Researcher: An arginine on one of the target's helices stands out at this site, ringed by acidic side chains from the binder, a nanobody. The target is a winged helix-turn-helix DNA-binding protein.

Target sequence: MSTSTAEVTQEDRLSQSEYRERLRELPPSAKLVAKVLESDAPLSQGQLADESLLPDRTVRYALNRLEDAGLVGSRYSFKDARKQVYYLNRNA

Starting nanobody: QVQLQESGGGLVQAGGSLRLSCAASGSSISDMEVDWDRQAPGKQRELVATISISGRARYADSVKGRFTISRDNAKNTVYLQMNSLKPEDTAVYYCNAASGEWGGFVEEYWGQGTQVTVSS

In silico complex, binder last:
């Protein structure tokens, strides 16, 4: 009888407590961008700037901090393959 | 306060390579995101490559596979290795460092730029 090994390679989304702990450590811009993504993901960098009212450069900085912390992922948009859209790595 | 100085630009034949350096002074860049931008005459400035505080890199599609951004925090320097250069890469290249934020704006520092000219 073989023991079924649970696959660990599925892209695990963070628990809500892990998400909150990591986000607590980040700058206010990253917190705001994360909150916008909670409501409206997936969004491009330009859409995040529009919705957060932050400058584009601040949004890019915030996204880099969020990605480094594992809180945000990205993919290319189906409508414009040169644009990335962003989403949270968190369970709903 | 951080001052940035680019170097390593010059004239090179198509297919050649250059390595740009962005040397920082005044403060450490170890907690800063650093970008390389470029601007050709009559064109808008464009992001070429970025390297996050943790060292994660991203590239414009036009340079993927040819350019590599890296950082050496001990030397307070960021590099852009440019291989397989094309005439379309001709531009002034700028480094930009971003740290923290104040009132919703990052603190940005720019170098003066270094000219890269790729002849066919």
């Amino acid at each position: 009888m073989s023991t079924s090994t649970a696959e660990v390679t599925q892209e695990d989304r963070l628990s809500q407590s892990e998400y909150r702990e990591r986000l607590r450590e980040l700058p206010p811009s990253a917190k705001l961008v994360a909150k916008v993504l909670e409501s409206d993901a997936p969004l491009s960098q330009g859409q995040l700037a529009d919705e957060s009212l932050l400058p584009d450069r601040t949004v890019r900085y915030a996204l880099n901090r969020l990605e480094d912390a594992g809180l945000v992922g990205s993919r290319y948009s189906f409508k414009d393959a040169r644009k990335q859209v962003y989403y949270l790595n968190r369970n709903a | 306060q951080v001052q940035l100085q680019e170097s390593g630009g010059g004239l090179v034949q198509a297919g050649g390579s250059l390595r740009l350096s962005c040397a920082a002074s005044g403060s450490s860049i170890s907690d800063m995101e650093v970008d390389w931008d470029r601007q050709a005459p009559g064109k808008q400035r464009e992001l070429v490559a970025t390297i996050s505080i943790s060292g994660r890199a991203r590239y414009a599609d036009s340079v993927k596979g040819r350019f590599t951004i890296s950082r050496d925090n001990a030397k307070n320097t960021v590099y852009l290795q440019m291989n397989s250069l094309k005439p379309e890469d001709t531009a002034v290249y700028y480094c930009n460092a971003a740290s923290g934020e104040w009132g919703g704006f990052v603190e940005e520092y720019w170098g003066q730029g270094t000219q890269v000219t790729v002849s066919s």

Modeller: That arginine is R57, near the target's R60, Y61, N64 and R65. Numbering runs sequentially along each chain, not by an antibody scheme. Every structure and outcome here is a prediction, with no experiment behind it.

Researcher: Each trial makes one swap or more in the incumbent, the best binder so far. What does E33W, in CDR1, do to target engagement?

Modeller: Engagement is predicted to be far weaker. E33 forms a salt bridge with the target's R57, packs against Y61 and N64, and hydrogen-bonds to N64. With tryptophan, no reliable pose emerges, perhaps because it is both bulky and uncharged.

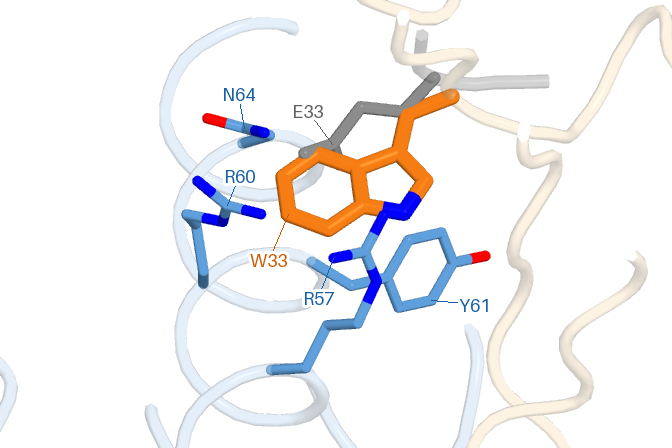
E33W near target R57, R60, Y61 and N64, with the old side chain gray, the new one orange and target residues blue. Each close-up shows one of several predicted models, with close polar atoms joined by dashes; the text counts only contacts that most of the models share.

Researcher: Could E101Y, in CDR3, weaken the interaction?

Modeller: Unlikely; predicted binding stays similar. E101 lies against the target's P27, P28 and S29 and hydrogen-bonds to S29, whereas tyrosine finds no lasting contact. Those interactions seem dispensable, but without a gain the incumbent stays.

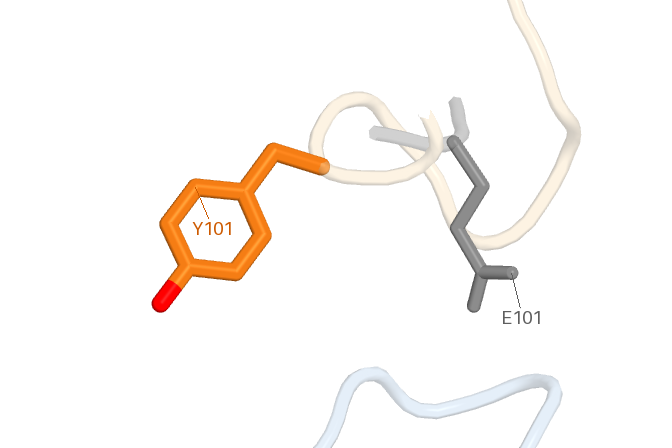
E101Y, with the old binder overlaid on the new pose and no target residue close enough to draw.

Researcher: Compare E33S with the incumbent: which binds more tightly?

Modeller: The incumbent, by prediction. Serine hydrogen-bonds to the target's R57 but gives up the salt bridge and the contacts with Y61 and N64. A small neutral side chain apparently cannot replace the acid.

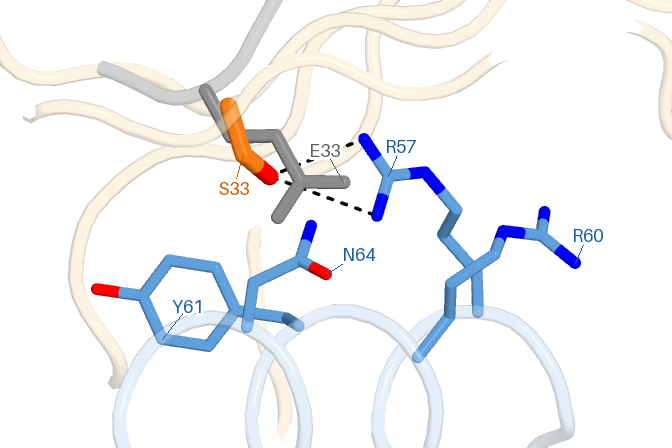
E33S beside target R57, R60, Y61 and N64.

Researcher: Help me understand how E33F with I53Y, in CDR2, affects recognition.

Modeller: Predicted recognition suffers badly. E33's salt bridge and I53's packing against the target's R65 give way to a complex with no dependable pose. This resembles E33W, though either swap could contribute.

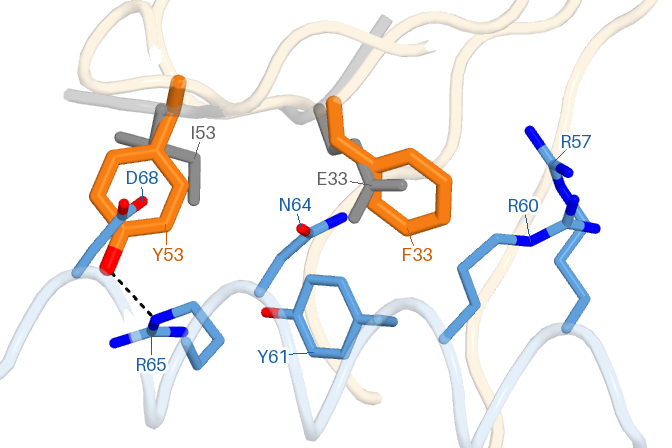
E33F and I53Y with target R57, R60, Y61, N64, R65 and D68.

Researcher: Is E33L with S54V an improvement?

Modeller: No, a predicted step backward. Leucine still rests against the target's Y61 and N64, but without the salt bridge or hydrogen bond. In CDR2, valine replaces serine's hydrogen bond to target D68 with simple packing. Both remove polar pairings, so the cost could lie with either.

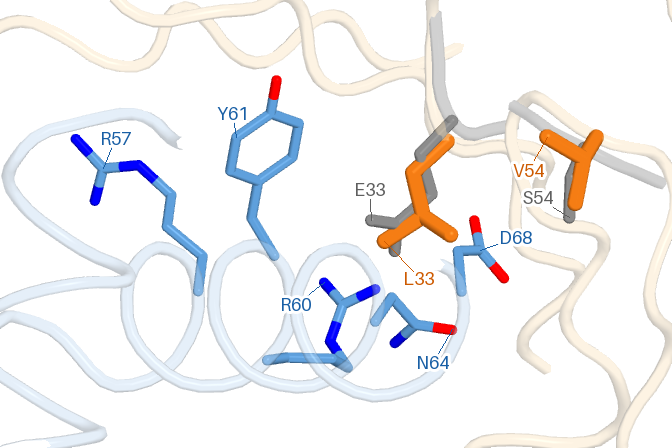
E33L and S54V with target R57, R60, Y61, N64 and D68.

Researcher: Predict the consequence of R56N, in CDR2.

Modeller: Probably weaker engagement. The binder's R56 forms salt bridges with the target's E67 and D68 and hydrogen-bonds to N64. Asparagine manages only a hydrogen bond to D68. This acidic end of the helix seems to favor a long, positive side chain.

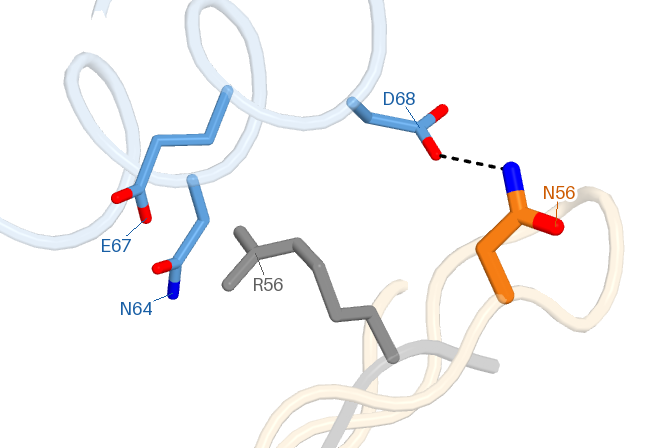
R56N beside target N64, E67 and D68.

Researcher: Could G104L, in CDR3, weaken the interaction?

Modeller: Unlikely; it is predicted to strengthen it, and this becomes the incumbent. Glycine offers a backbone hydrogen bond to the target's T58. Leucine instead settles against target P28 and L54, plausibly covering a nonpolar patch that glycine cannot. The binder's E101 also shifts from S29 to Y61 and R65 on the target.

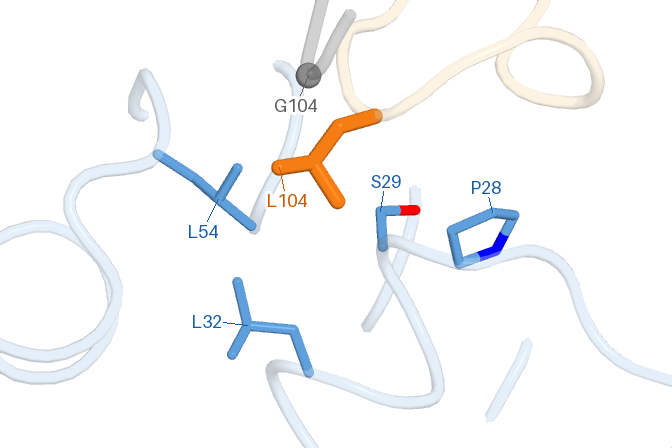
G104L beside target P28, S29, L32 and L54.

Researcher: Which binds more tightly, the incumbent or N96R with L104I, both in CDR3?

Modeller: The incumbent is expected to. N96 hydrogen-bonds to the target's R57, while arginine puts positive charge near both R57 and R60. Isoleucine only grazes target L54 and T58, losing leucine's packing. Repulsion is a plausible cause, though this trial cannot separate the swaps.

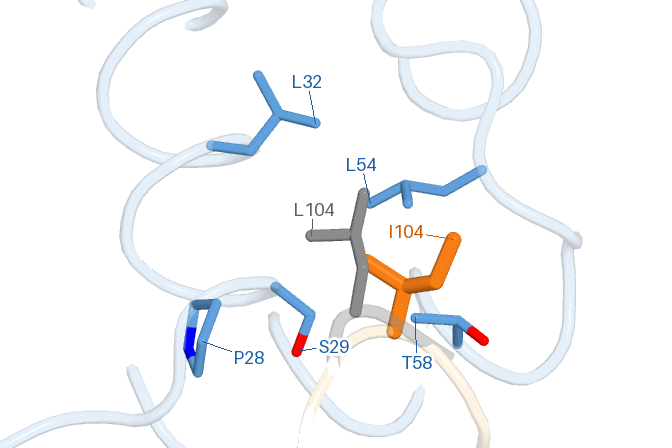
L104I with target P28, S29, L32, L54 and T58.

Researcher: How does E33Q affect recognition?

Modeller: Recognition suffers in the prediction. Glutamine keeps the packing on target Y61 and the hydrogen bond to N64, but loses the salt bridges that E33 makes with R57 and R60 in this incumbent. Since the two side chains have nearly the same shape, charge is the likely difference.

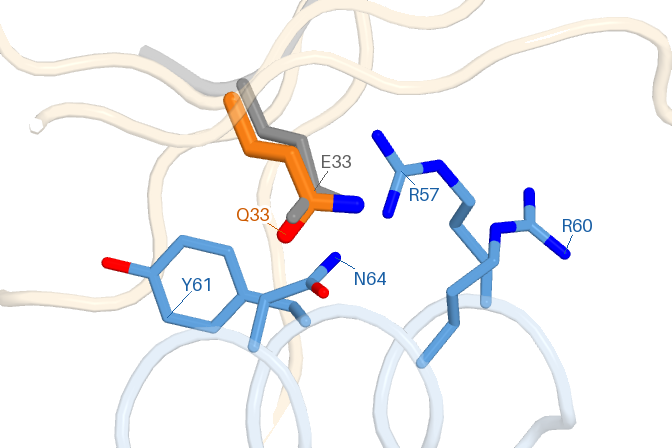
E33Q beside target R57, R60, Y61 and N64.

Researcher: Is S54R an improvement over the incumbent?

Modeller: No, predicted binding is on par, so serine stays. Serine hydrogen-bonds to the target's D68. Arginine lies against D68 and makes hydrogen bonds involving the backbones, but forms no salt bridge, which may be why its charge adds nothing.

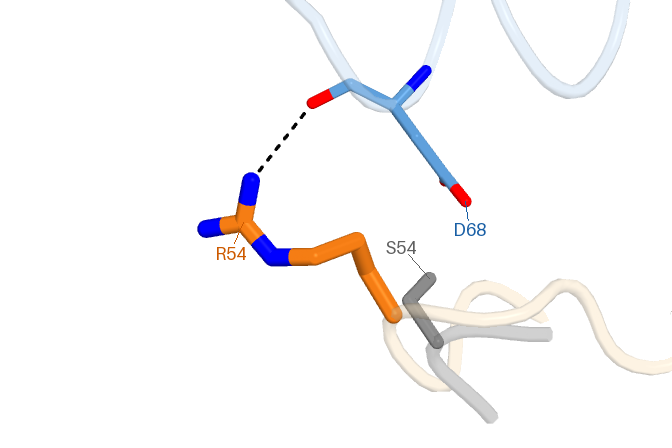
S54R beside target D68.

Researcher: Predict the consequence of S52T, in CDR2, with S99D, in CDR3.

Modeller: Probably stronger engagement, and both swaps carry forward. Threonine keeps serine's hydrogen bond to the target's D68 and adds packing against N64. S99 only brushes target Y61, and aspartate has no persistent contact. The extra methyl group may help, as may negative charge near a basic surface, but neither is tested alone.

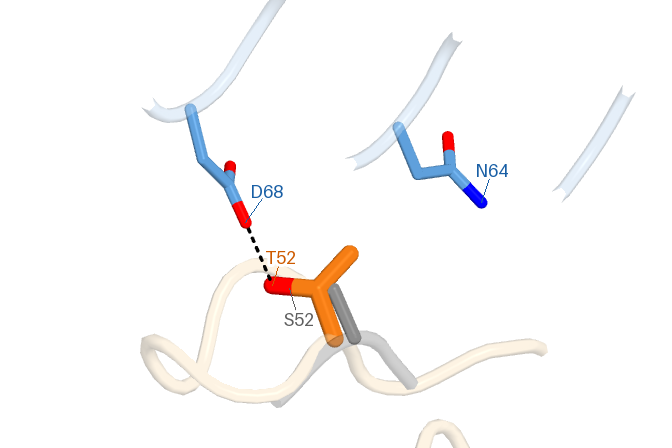
S52T beside target N64 and D68.

Researcher: Could E33D with A98L, in CDR3, weaken the interaction?

Modeller: Unlikely; modelled binding strengthens, making this the incumbent. Aspartate keeps the charge, the packing on target Y61 and the hydrogen bond to N64, while its salt bridge moves from R57 to R65. Leucine, like alanine, makes only glancing contact around target R57 and Y61. In the binder's framework, D37 gains a salt bridge to R57 and W110 packs against it, although T52 loses its bond to target D68. The gain may come from this wider rearrangement, and belongs to the pair.

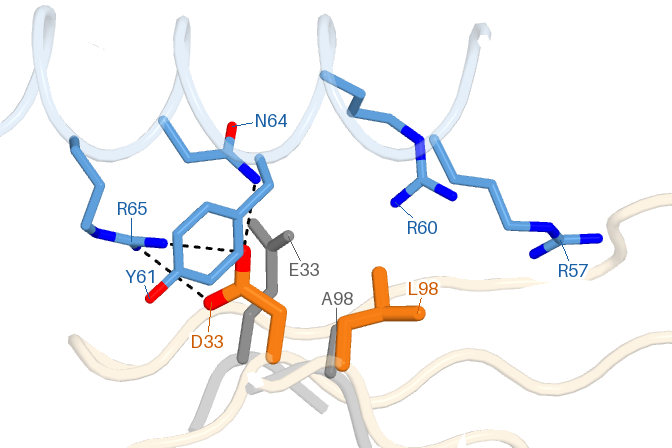
E33D and A98L with target R57, R60, Y61, N64 and R65.

Researcher: Compare the incumbent with G100N plus E108H, both in CDR3.

Modeller: The incumbent is predicted to bind far more tightly. G100's backbone hydrogen bond to the target's Y61 gives way to asparagine packing there and bonding to S29. Histidine touches target R57 but lacks E108's salt bridge, and the binder's V106 and W110 lose their packing on R57. That disruption could explain it, but so could losing a flexible glycine.

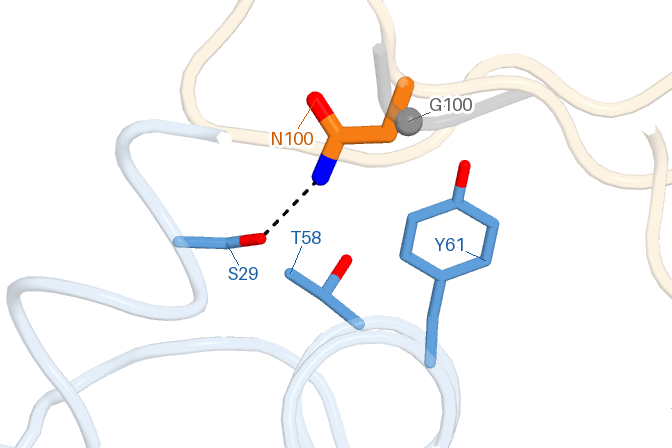
G100N with target S29, T58 and Y61.

Researcher: What do S54T and L104R together do to recognition?

Modeller: It suffers greatly in the model. Threonine hardly reaches the target's D68, where serine makes a hydrogen bond. Arginine abandons leucine's packing on target P28 and L54 and finds no stable partner, while the binder's neighboring F105 and V106 also lose contacts. A charge probably suits that nonpolar patch poorly, though S54T may share the cost.

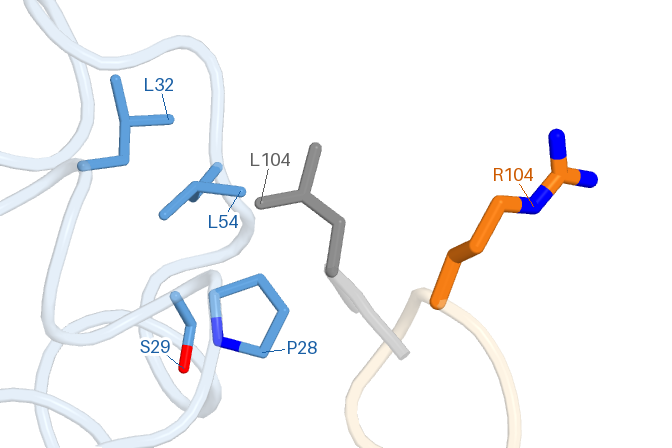
L104R with target P28, S29, L32 and L54.

Researcher: Is D35T, in CDR1, with L98I an improvement?

Modeller: No, a large predicted step backward. D35 forms salt bridges with both R57 and R60 on the target, and threonine leaves just a hydrogen bond to R57. Isoleucine packs against target Y61, which leucine only skims. The binder's R58 also ends up near target R60, positive beside positive. Losing the acid is the likelier cause, but it is not isolated.

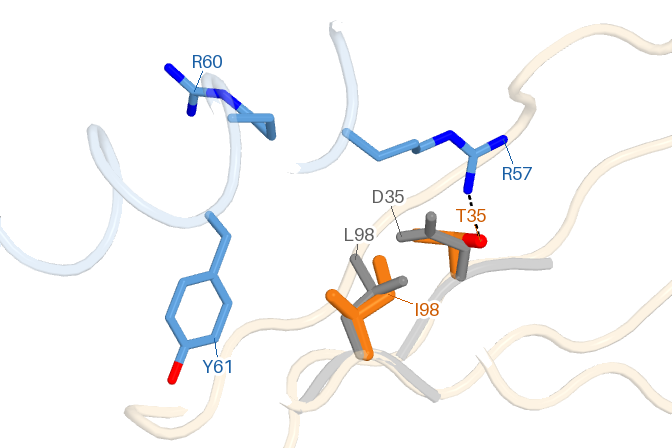
L98I and D35T with target R57, R60 and Y61.

Researcher: Predict the consequence of L98W.

Modeller: Probably much weaker engagement. Tryptophan presses against the target's R57, R60 and Y61, all of which leucine touches lightly. However, the binder's D37 loses its salt bridge to R57, and its D33 no longer packs on Y61. The large ring may crowd out better interactions, so added contact need not help.

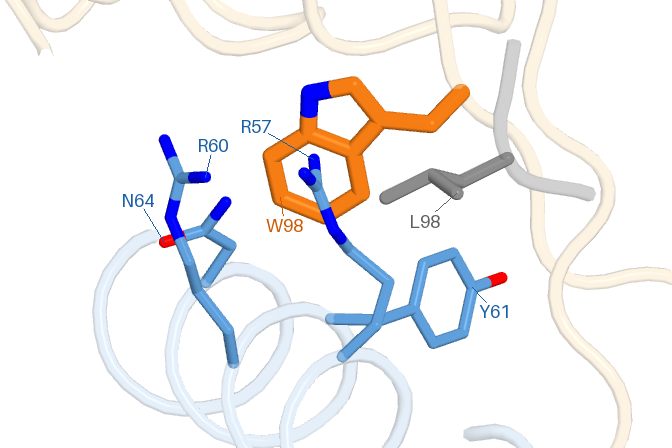
L98W beside target R57, R60, Y61 and N64.

Researcher: Could G103V, in CDR3, weaken the interaction?

Modeller: Unlikely; computed binding stays similar, and glycine is kept. Both residues only brush the target's P28, so this position seems to sit at the margin of the interface.

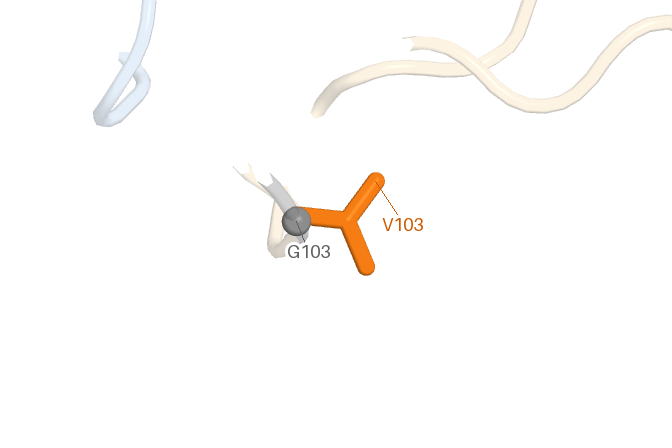
G103V, with no target residue close enough to draw.

Researcher: Compare L104I, on its own, with the incumbent.

Modeller: Their predicted binding looks equivalent, so leucine stays. Leucine packs on the target's P28 and L54, isoleucine on P28 and L32, suggesting that either can cover the patch. This points toward N96R as the trouble in the earlier pair, although the incumbent has changed since then.

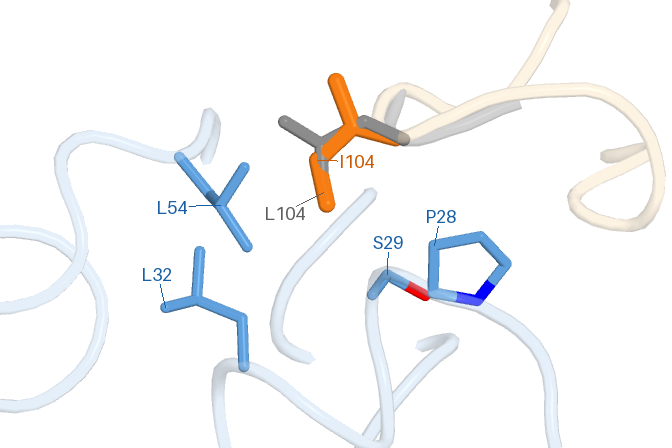
L104I beside target P28, S29, L32 and L54.

Researcher: How does I53F with E108D affect recognition?

Modeller: Predicted recognition falls sharply. Phenylalanine packs on the target's R65 as isoleucine does, and aspartate retains glutamate's salt bridge to target R57, so their own contacts do not explain it. The binder's D35 does lose its bridge to R57, which may matter, but neither swap can be singled out.

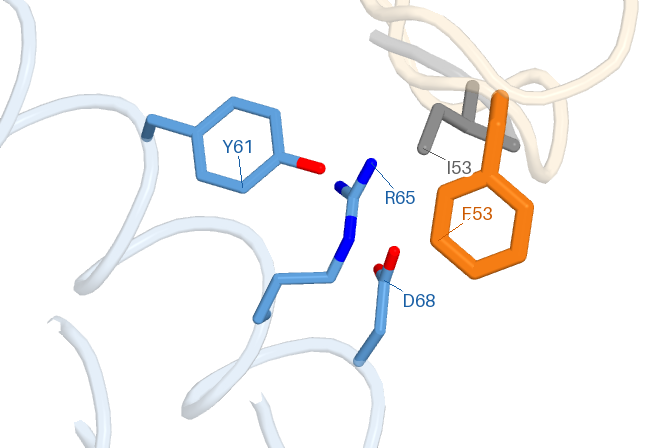
I53F with target Y61, R65 and D68.

Researcher: Which design is best overall?

Modeller: The one carrying E33D, S52T, A98L, S99D and G104L. It is predicted to bind far better than the start, with a confidently modelled interface.

Final nanobody: QVQLQESGGGLVQAGGSLRLSCAASGSSISDMDVDWDRQAPGKQRELVATITISGRARYADSVKGRFTISRDNAKNTVYLQMNSLKPEDTAVYYCNALDGEWGLFVEEYWGQGTQVTVSS

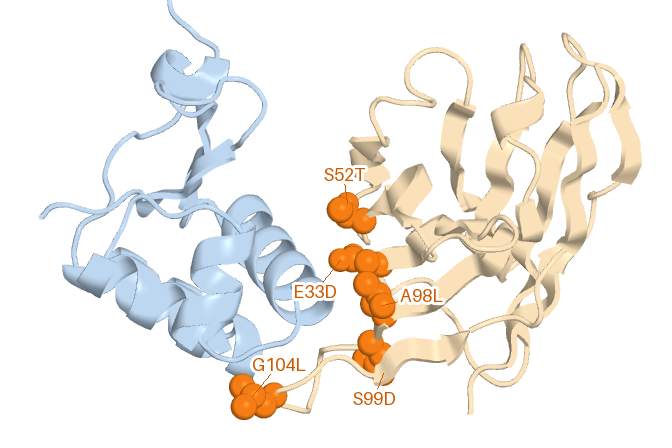
The whole final complex, with the target pale blue, the binder pale orange and side chains that differ from the start as orange spheres.

Researcher: What does this target want from a binder?

Modeller: The predictions favor acids facing its basic helix. Binder D35, D37 and E108 surround target R57, D35 also reaches R60, and D33 pairs with R65. The target's acidic E67 and D68 suit a positive partner, binder R56, with S54 adding a hydrogen bond.

They also favor a medium-sized nonpolar side chain, leucine or isoleucine, at binder position 104 against the patch around target P28. Beside it, binder F105 covers target L54 and P55, and V106 rests on R57, T58 and Y61. In CDR2, T52 and I53 pack on target N64 and R65. Binder positions 101 and 103 appear more forgiving.

The predictions argue against a neutral residue at binder position 33, tryptophan at 98, and shortening R56 to asparagine. With less certainty, since the evidence comes from paired swaps, they also argue against arginine at 96 or 104, aromatic rings at 53, and removing the acids at 35 and 108.